Interviewer: The target is the PRC barrel domain of ribosome maturation factor RimM from Staphylococcus aureus: ENEFYYSDIIGCTVFDDQETPIGRVINIFETGANDVWVIKGSKEYLIPYIADVVKEVDVENKKIIITPMEGL

The starting antibody Fv, numbered sequentially along each chain, is: VH: QVQLQQSGPRLVRPSQTLSLTCAISGDSVNKNISIWSWIRQSPSRGLEWLGRTAYVFVWLNDYAVSVKSRITVNPDTSRNQFTLQLNSVTPEDTALYYCARELMRSEKGYRYIGYWGQGTLVTVSS VL: QSALTQPASVSGSPGQSITISCTGTSSDVGDLDAVSWYQQHPDKAPKVLLYEVSKRPSGVSSRFSGSKSGNTASLTISGLQAEDQADYHCSSGVGFGDDVFGGGTKLTVL

The two are predicted to dock like this:
Amino acid sequence: ENEFYYSDIIGCTVFDDQETPIGRVINIFETGANDVWVIKGSKEYLIPYIADVVKEVDVENKKIIITPMEGL
Amino acid sequence: QVQLQQSGPRLVRPSQTLSLTCAISGDSVNKNISIWSWIRQSPSRGLEWLGRTAYVFVWLNDYAVSVKSRITVNPDTSRNQFTLQLNSVTPEDTALYYCARELMRSEKGYRYIGYWGQGTLVTVSS
Amino acid sequence: QSALTQPASVSGSPGQSITISCTGTSSDVGDLDAVSWYQQHPDKAPKVLLYEVSKRPSGVSSRFSGSKSGNTASLTISGLQAEDQADYHCSSGVGFGDDVFGGGTKLTVL
Repeated sequence: ENEFYYSDIIGCTVFDDQETPIGRVINIFETGANDVWVIKGSKEYLIPYIADVVKEVDVENKKIIITPMEGL
Repeated sequence: QVQLQQSGPRLVRPSQTLSLTCAISGDSVNKNISIWSWIRQSPSRGLEWLGRTAYVFVWLNDYAVSVKSRITVNPDTSRNQFTLQLNSVTPEDTALYYCARELMRSEKGYRYIGYWGQGTLVTVSS
Repeated sequence: QSALTQPASVSGSPGQSITISCTGTSSDVGDLDAVSWYQQHPDKAPKVLLYEVSKRPSGVSSRFSGSKSGNTASLTISGLQAEDQADYHCSSGVGFGDDVFGGGTKLTVL
């Protein structure tokens, strides 16, 4: 599952794997490889859209689950 | 106080590979949200961005179309440095090469070059 | 490839103000606030003067100011001094796309 419209992703609330809210997706950058999502919470976070990082995308409920990475 | 120190040969023969190294002090090459670029300067072309490696939990590489088939930029976390390799050089690759750290300061992703290396003049000649 | 157009040279007298233009497209200048400016003295690496059109890093004199109108960004240097004689470059970059540079402007202080 690797194809979503940016409008479906922007505005989703992002949680870590312990259901702690991280923030909301406010922007997406294209790269030569994987898209990078900008998440605004207590600070700004950039994460790559890859399976090792993004575990679940639920566009209907505007919910995304990520695996915490060193530096979050 | 990020500082960038360049090293590498100053003369390269046509068809060979140009290799340069940029050693980093004052920060880690794999600090999250770090962007490391190579830029060159010549009288005929001015400043020209060549490519980058960036750490965003994974390493991401982006290269200018003009050199994409010949360029590689790699981080080296054990030595806290990053490198440029430009294959199959011609005299048109003669230029002053800079390594650089770019900063991304806003949620809209606006970037600027915060730190520049000292420059290495590379001549490609027989 | 330069996507940003700068005048090749400008000149001014000590104490005067001068403006250097940087013209691009809506996608690299007009619709973004991503223009940055660099000062480069002979035989030295460039140094950032302004970023995000008008923001000044710590340590850069308030004599340097920036603005944008339409697809043209401008660097204004007030109270010109001999030490301002240098090359000035504009650039734009967003996300993980290319950095694009202007052709550079040589400032002569007469």

Designer: Every structure and binding effect here comes from computational prediction rather than laboratory measurement.

Interviewer: Is heavy-chain E107W likely to harm binding?

Designer: Yes, it is predicted to be harmful. Glu107, in CDR-H3, rests against target Ile26 and makes backbone hydrogen bonds with target Asn27 and Glu44. The mutant cannot be placed reliably, so blaming tryptophan's bulk is a guess.

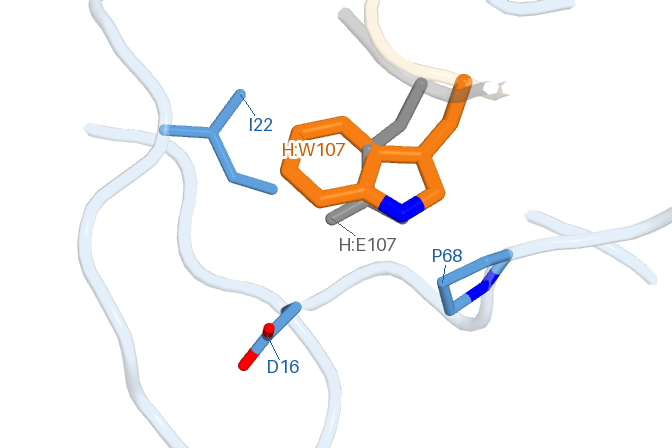
Heavy-chain E107W near target Asp16, Ile22 and Pro68, with the old binder overlaid on the new pose, old side chain gray, new orange and target residues blue. Each close-up shows one of several predicted models, with close polar atoms joined by dashes; the text follows the consensus of the predictions, so the two can differ.

Interviewer: How do you rate light-chain F96R?

Designer: Harmful, the prediction says. Phe96, in CDR-L3, covers target Phe29, Thr31, Val36 and Leu46. This largely nonpolar patch probably suits a ring better than a charge, though the mutant's pose is too uncertain to tell.

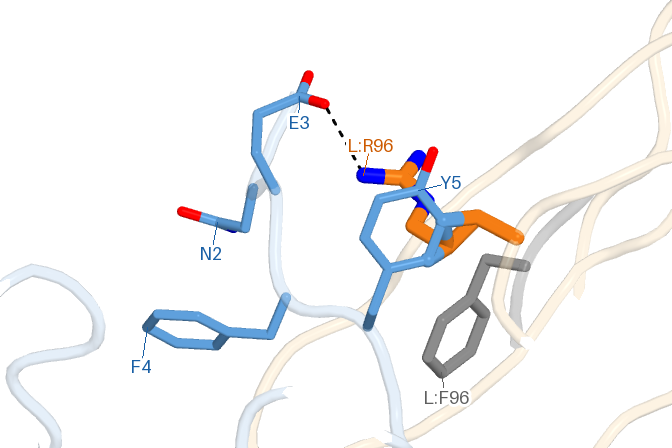
Light-chain F96R near target Glu3, Phe4 and Tyr5, with the old binder overlaid on the new pose.

Interviewer: Does heavy-chain E107I with light-chain G95S make the association less stable?

Designer: Yes, predicted stability falls, so the start remains the incumbent. Isoleucine replaces the acid beside target Ile26, and serine enlarges a CDR-L3 residue grazing target Phe29. No dependable pose emerges, and neither swap can be singled out.

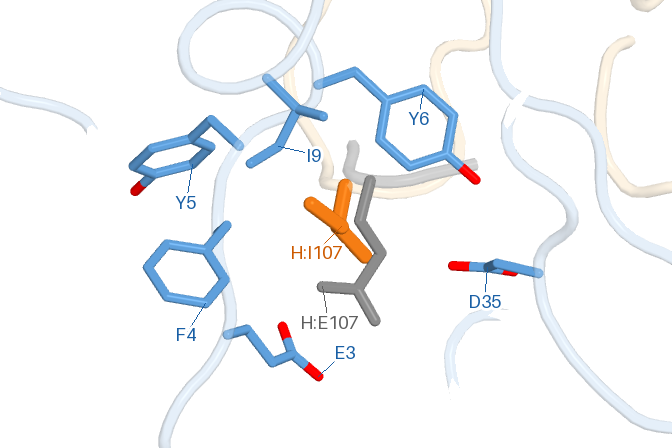
Heavy-chain E107I near target Phe4, Tyr5 and Tyr6, with the old binder overlaid on the new pose.

Interviewer: Are heavy-chain V58I and S106M together a neutral change?

Designer: No, they are predicted to help, and this mutant becomes the incumbent. In CDR-H2, Ile58 keeps valine's contact with target Pro48 and adds Ile50. In CDR-H3, serine only brushes target Glu44, whereas Met106 lies against it and Leu46. Both larger side chains plausibly bury more surface.

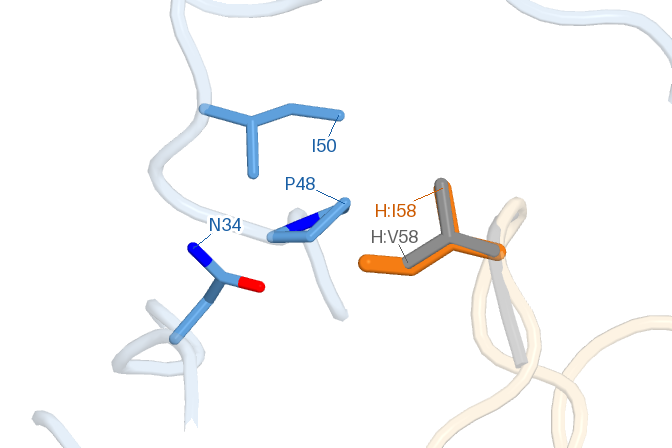
Heavy-chain V58I with target Asn34, Pro48 and Ile50.

Interviewer: Characterise the outcome of heavy-chain N32H.

Designer: Predicted binding improves, and the swap is kept. Asn32, in CDR-H1, has no consistent partner. Histidine settles against target Tyr45 and Leu46 and hydrogen-bonds to the Leu46 backbone, probably anchoring the loop to that strand. Meanwhile heavy-chain Met104 gains target Phe29, and heavy-chain Ile58 loses target Ile50.

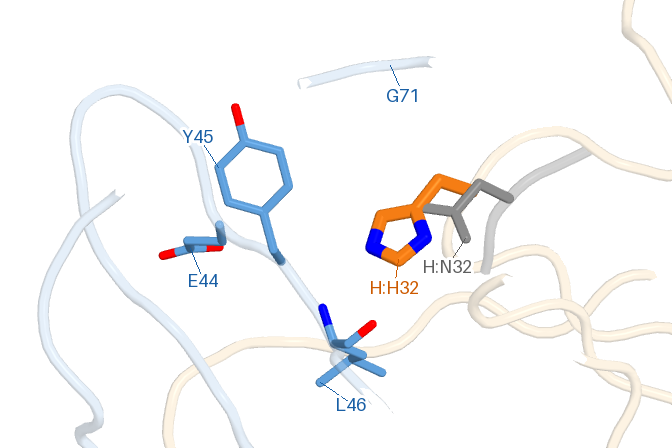
Heavy-chain N32H with target Glu44, Tyr45 and Leu46.

Interviewer: Is light-chain G95Y likely to be harmful?

Designer: Yes, predicted binding is far worse. Tyrosine leans on target Phe29, which glycine only skims, but light-chain Phe96 and heavy-chain Met104 both lose that ring. The newcomer seems to crowd out useful neighbours.

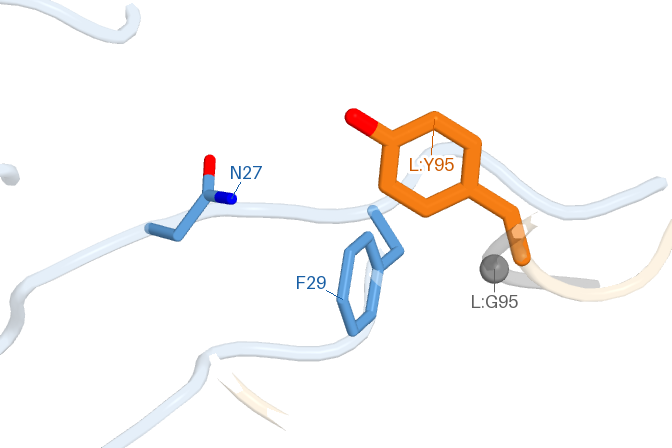
Light-chain G95Y with target Asn27 and Phe29.

Interviewer: Rate heavy-chain H32I.

Designer: Harmful, by the prediction. Isoleucine's side chain cannot hydrogen-bond to the target's Leu46 backbone, and it gives up histidine's packing for a glancing touch on target Glu70. Hydrophobicity alone appears insufficient here.

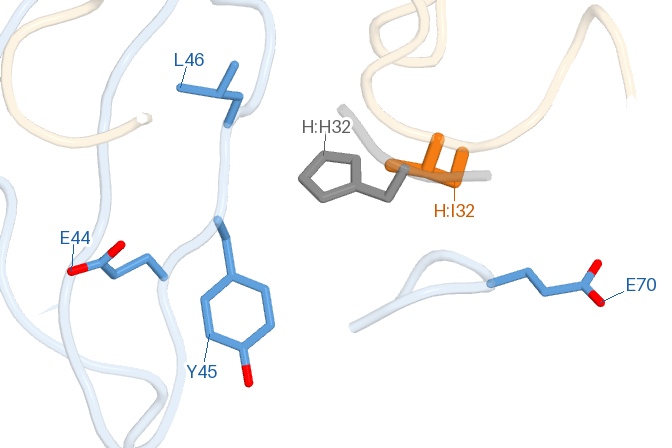
Heavy-chain H32I with target Tyr45, Leu46 and Glu70.

Interviewer: Does heavy-chain H32W destabilise the association?

Designer: Yes, the modelled association weakens, so His32 stays. Tryptophan lies against target loop residues Met69 and Glu70 instead of Tyr45 and Leu46, and the backbone hydrogen bond disappears. The larger ring may not fit where histidine sits.

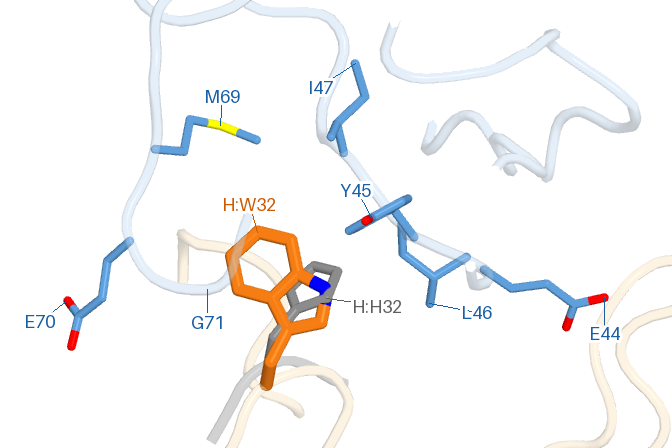
Heavy-chain H32W with target Tyr45, Leu46, Met69 and Glu70.

Interviewer: Is heavy-chain I33A neutral for binding?

Designer: No, it is computed to be beneficial and joins the incumbent. This CDR-H1 residue keeps target Leu46 but loses Tyr45, which heavy-chain Met106 picks up. Heavy-chain Met104 also leaves target Phe29. A smaller side chain may let the loops settle better, though the contacts explain this only partly.

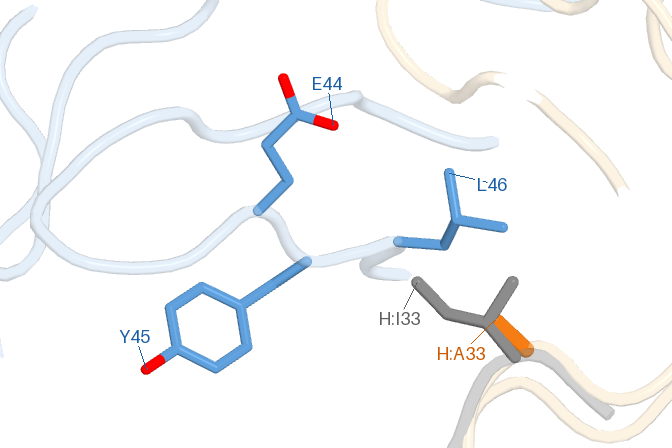
Heavy-chain I33A with target Glu44, Tyr45 and Leu46.

Interviewer: Characterise heavy-chain M106H combined with light-chain F96K.

Designer: Predicted binding is greatly impaired. His106 keeps target Leu46 but trades Glu44 and Tyr45 for Val38 and a backbone hydrogen bond with Asn27. Lys96 forms a salt bridge with target Glu30, abandoning Phe29, Thr31 and Val36. The new polar contacts apparently cannot repay the lost packing, though each swap's share is unknown.

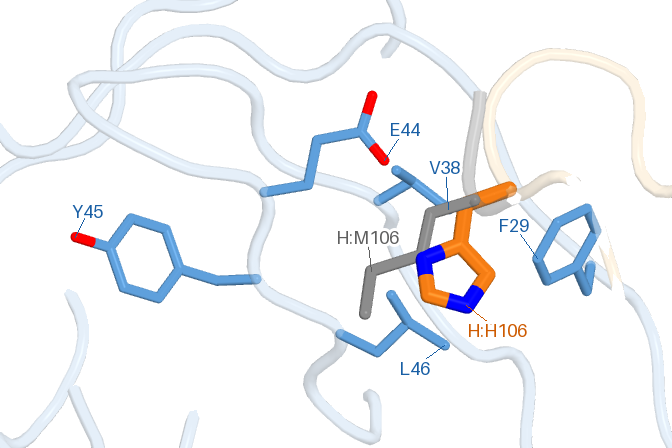
Heavy-chain M106H with target Val38, Glu44, Tyr45 and Leu46.

Interviewer: Is heavy-chain M106F likely to hurt?

Designer: No, it is predicted to be about neutral, and Met106 stays. Phenylalanine covers the same target stretch, Glu44, Tyr45 and Leu46, suggesting that either a flexible chain or a ring can supply the nonpolar bulk.

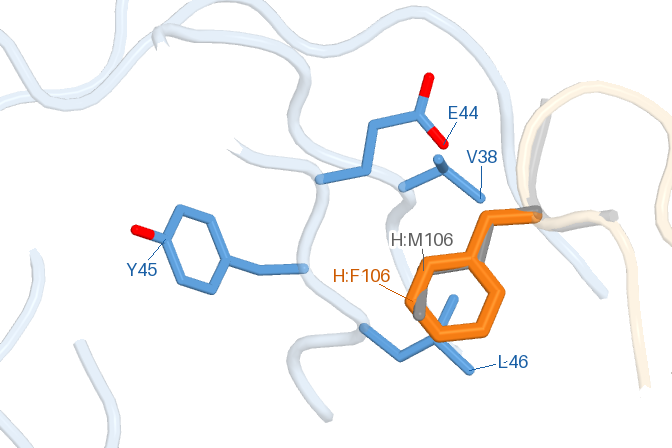
Heavy-chain M106F with target Glu44, Tyr45 and Leu46.

Interviewer: Rate heavy-chain A33T together with heavy-chain I58V.

Designer: The pair is expected to be harmful. Thr33 still meets target Leu46 and Val58 still meets target Pro48, while heavy-chain Glu107 gains a salt bridge with target Lys40. These contacts don't explain the decline.

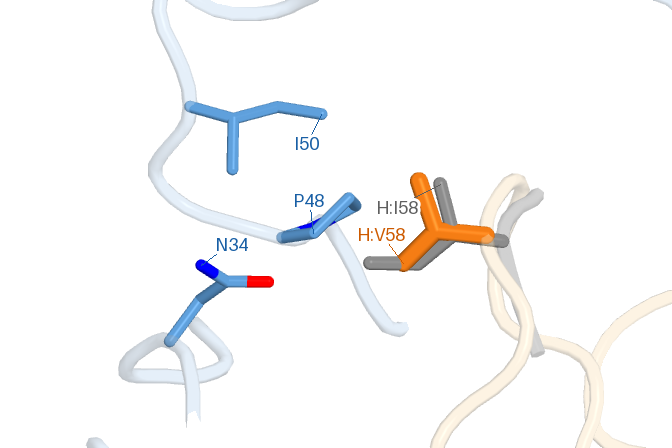
Heavy-chain I58V in the paired mutant, with target Asn34, Pro48 and Ile50.

Interviewer: Does heavy-chain I58V alone make the association less stable?

Designer: No, computed stability is about the same, and the incumbent keeps Ile58. Either branched side chain reaches target Pro48. That points to threonine as the liability in the preceding pair, perhaps because it is bulkier and more polar than alanine.

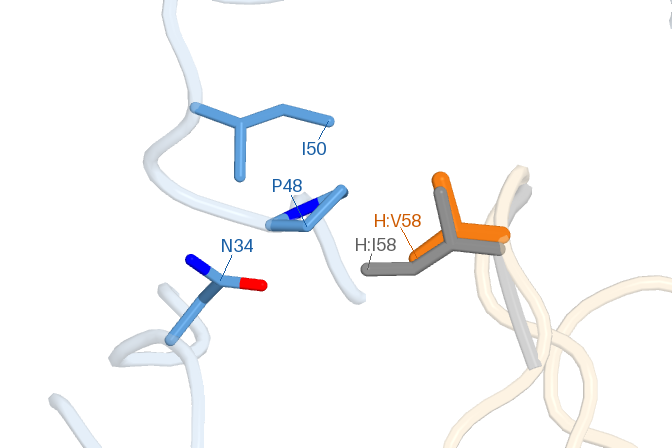
Heavy-chain I58V with target Asn34, Pro48 and Ile50.

Interviewer: Are heavy-chain H32G and F57V neutral in combination?

Designer: No, they are predicted to be severely detrimental. Glycine forfeits histidine's packing and hydrogen bond at target Leu46. In CDR-H2, Phe57 nestles among target Ile47, Met69 and Leu72, whereas valine reaches Pro48 and Met69. Both losses could contribute.

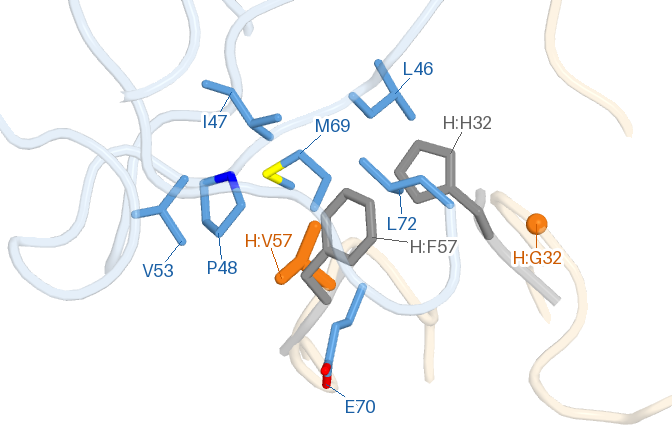
Heavy-chain F57V and H32G with target Leu46, Ile47, Pro48, Met69 and Leu72.

Interviewer: Characterise heavy-chain F57N.

Designer: Modelled binding is impaired, so Phe57 stays. Like valine, asparagine touches target Pro48 and Met69 but misses Ile47 and Leu72. A short polar amide is probably a poor match for this hydrophobic cluster.

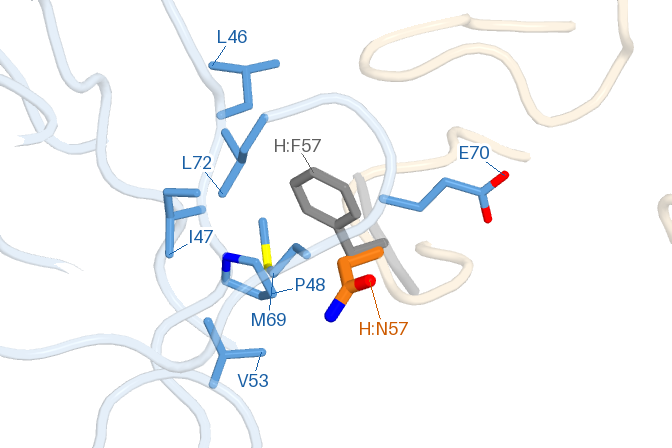
Heavy-chain F57N with target Ile47, Pro48, Met69 and Leu72.

Interviewer: Is heavy-chain M106S likely to be harmful?

Designer: Yes, returning to serine is predicted to weaken binding. It touches and hydrogen-bonds to target Glu44 but loses methionine's reach to Tyr45 and Leu46. Since reverting heavy-chain Ile58 changes little, methionine probably supplies most of their earlier joint gain.

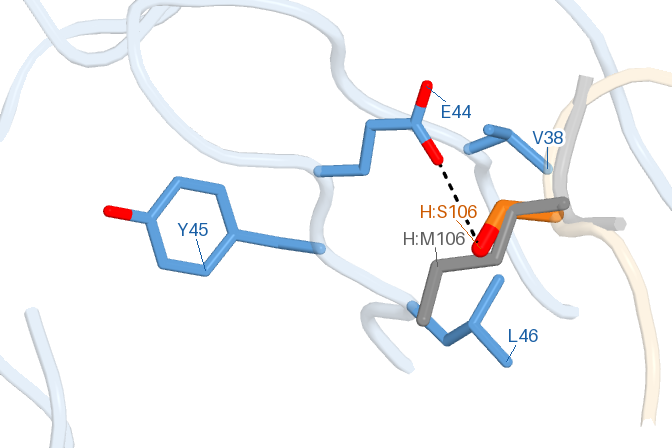
Heavy-chain M106S with target Glu44, Tyr45 and Leu46.

Interviewer: Rate heavy-chain A33L with heavy-chain K108H.

Designer: Very harmful, according to the prediction. Leucine contacts target Leu46, as alanine does. In CDR-H3, Lys108 grazes target Asn27 and Phe29, and histidine only the latter. Crowding by leucine would fit the other results at that position, but the swaps aren't separated, and the contacts don't account for so large a drop.

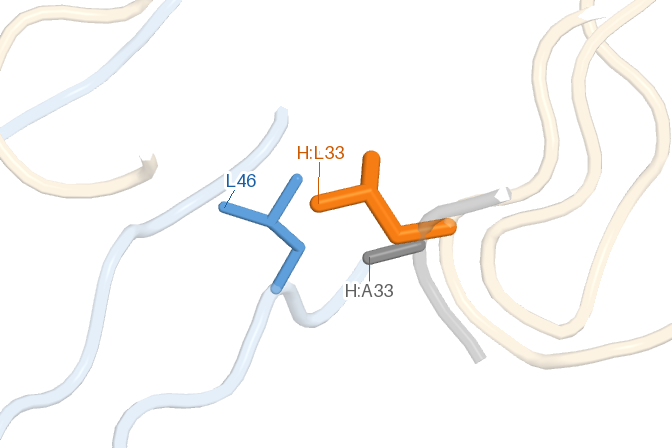
Heavy-chain A33L with target Leu46.

Interviewer: Which design ranks best overall?

Designer: The incumbent carrying heavy-chain N32H, I33A, V58I and S106M. Its predicted binding is far better than the start's, with moderate confidence in the modelled interface.

Its sequence is: VH: QVQLQQSGPRLVRPSQTLSLTCAISGDSVNKHASIWSWIRQSPSRGLEWLGRTAYVFIWLNDYAVSVKSRITVNPDTSRNQFTLQLNSVTPEDTALYYCARELMRMEKGYRYIGYWGQGTLVTVSS VL: QSALTQPASVSGSPGQSITISCTGTSSDVGDLDAVSWYQQHPDKAPKVLLYEVSKRPSGVSSRFSGSKSGNTASLTISGLQAEDQADYHCSSGVGFGDDVFGGGTKLTVL

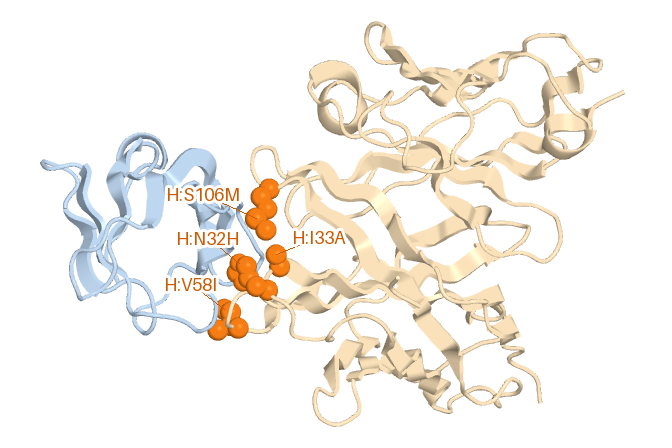
The whole final complex, with the target pale blue, the binder pale orange and side chains that differ from the start as orange spheres.

Interviewer: What does this target want from a binder?

Designer: The predictions favor close packing along the target strand from Glu44 to Pro48. On the heavy chain, that means histidine at 32 to hydrogen-bond with the target's Leu46 backbone, a small alanine at 33, and methionine or phenylalanine at 106. Heavy-chain Phe57 suits the hydrophobic cluster of target Ile47, Met69 and Leu72, while its neighbour at 58 can be valine or isoleucine. Light-chain Phe96 is favored over target Phe29, Thr31 and Val36, and heavy-chain Glu107 is best retained, though the reason is less clear.

They argue against positive charge at light-chain 96, bulk at light-chain 95, large hydrophobic replacements at heavy-chain 32 or 107, and short polar side chains at heavy-chain 57 or 106. An added hydrogen bond or salt bridge does not rescue predicted binding in the mutants that give up this packing.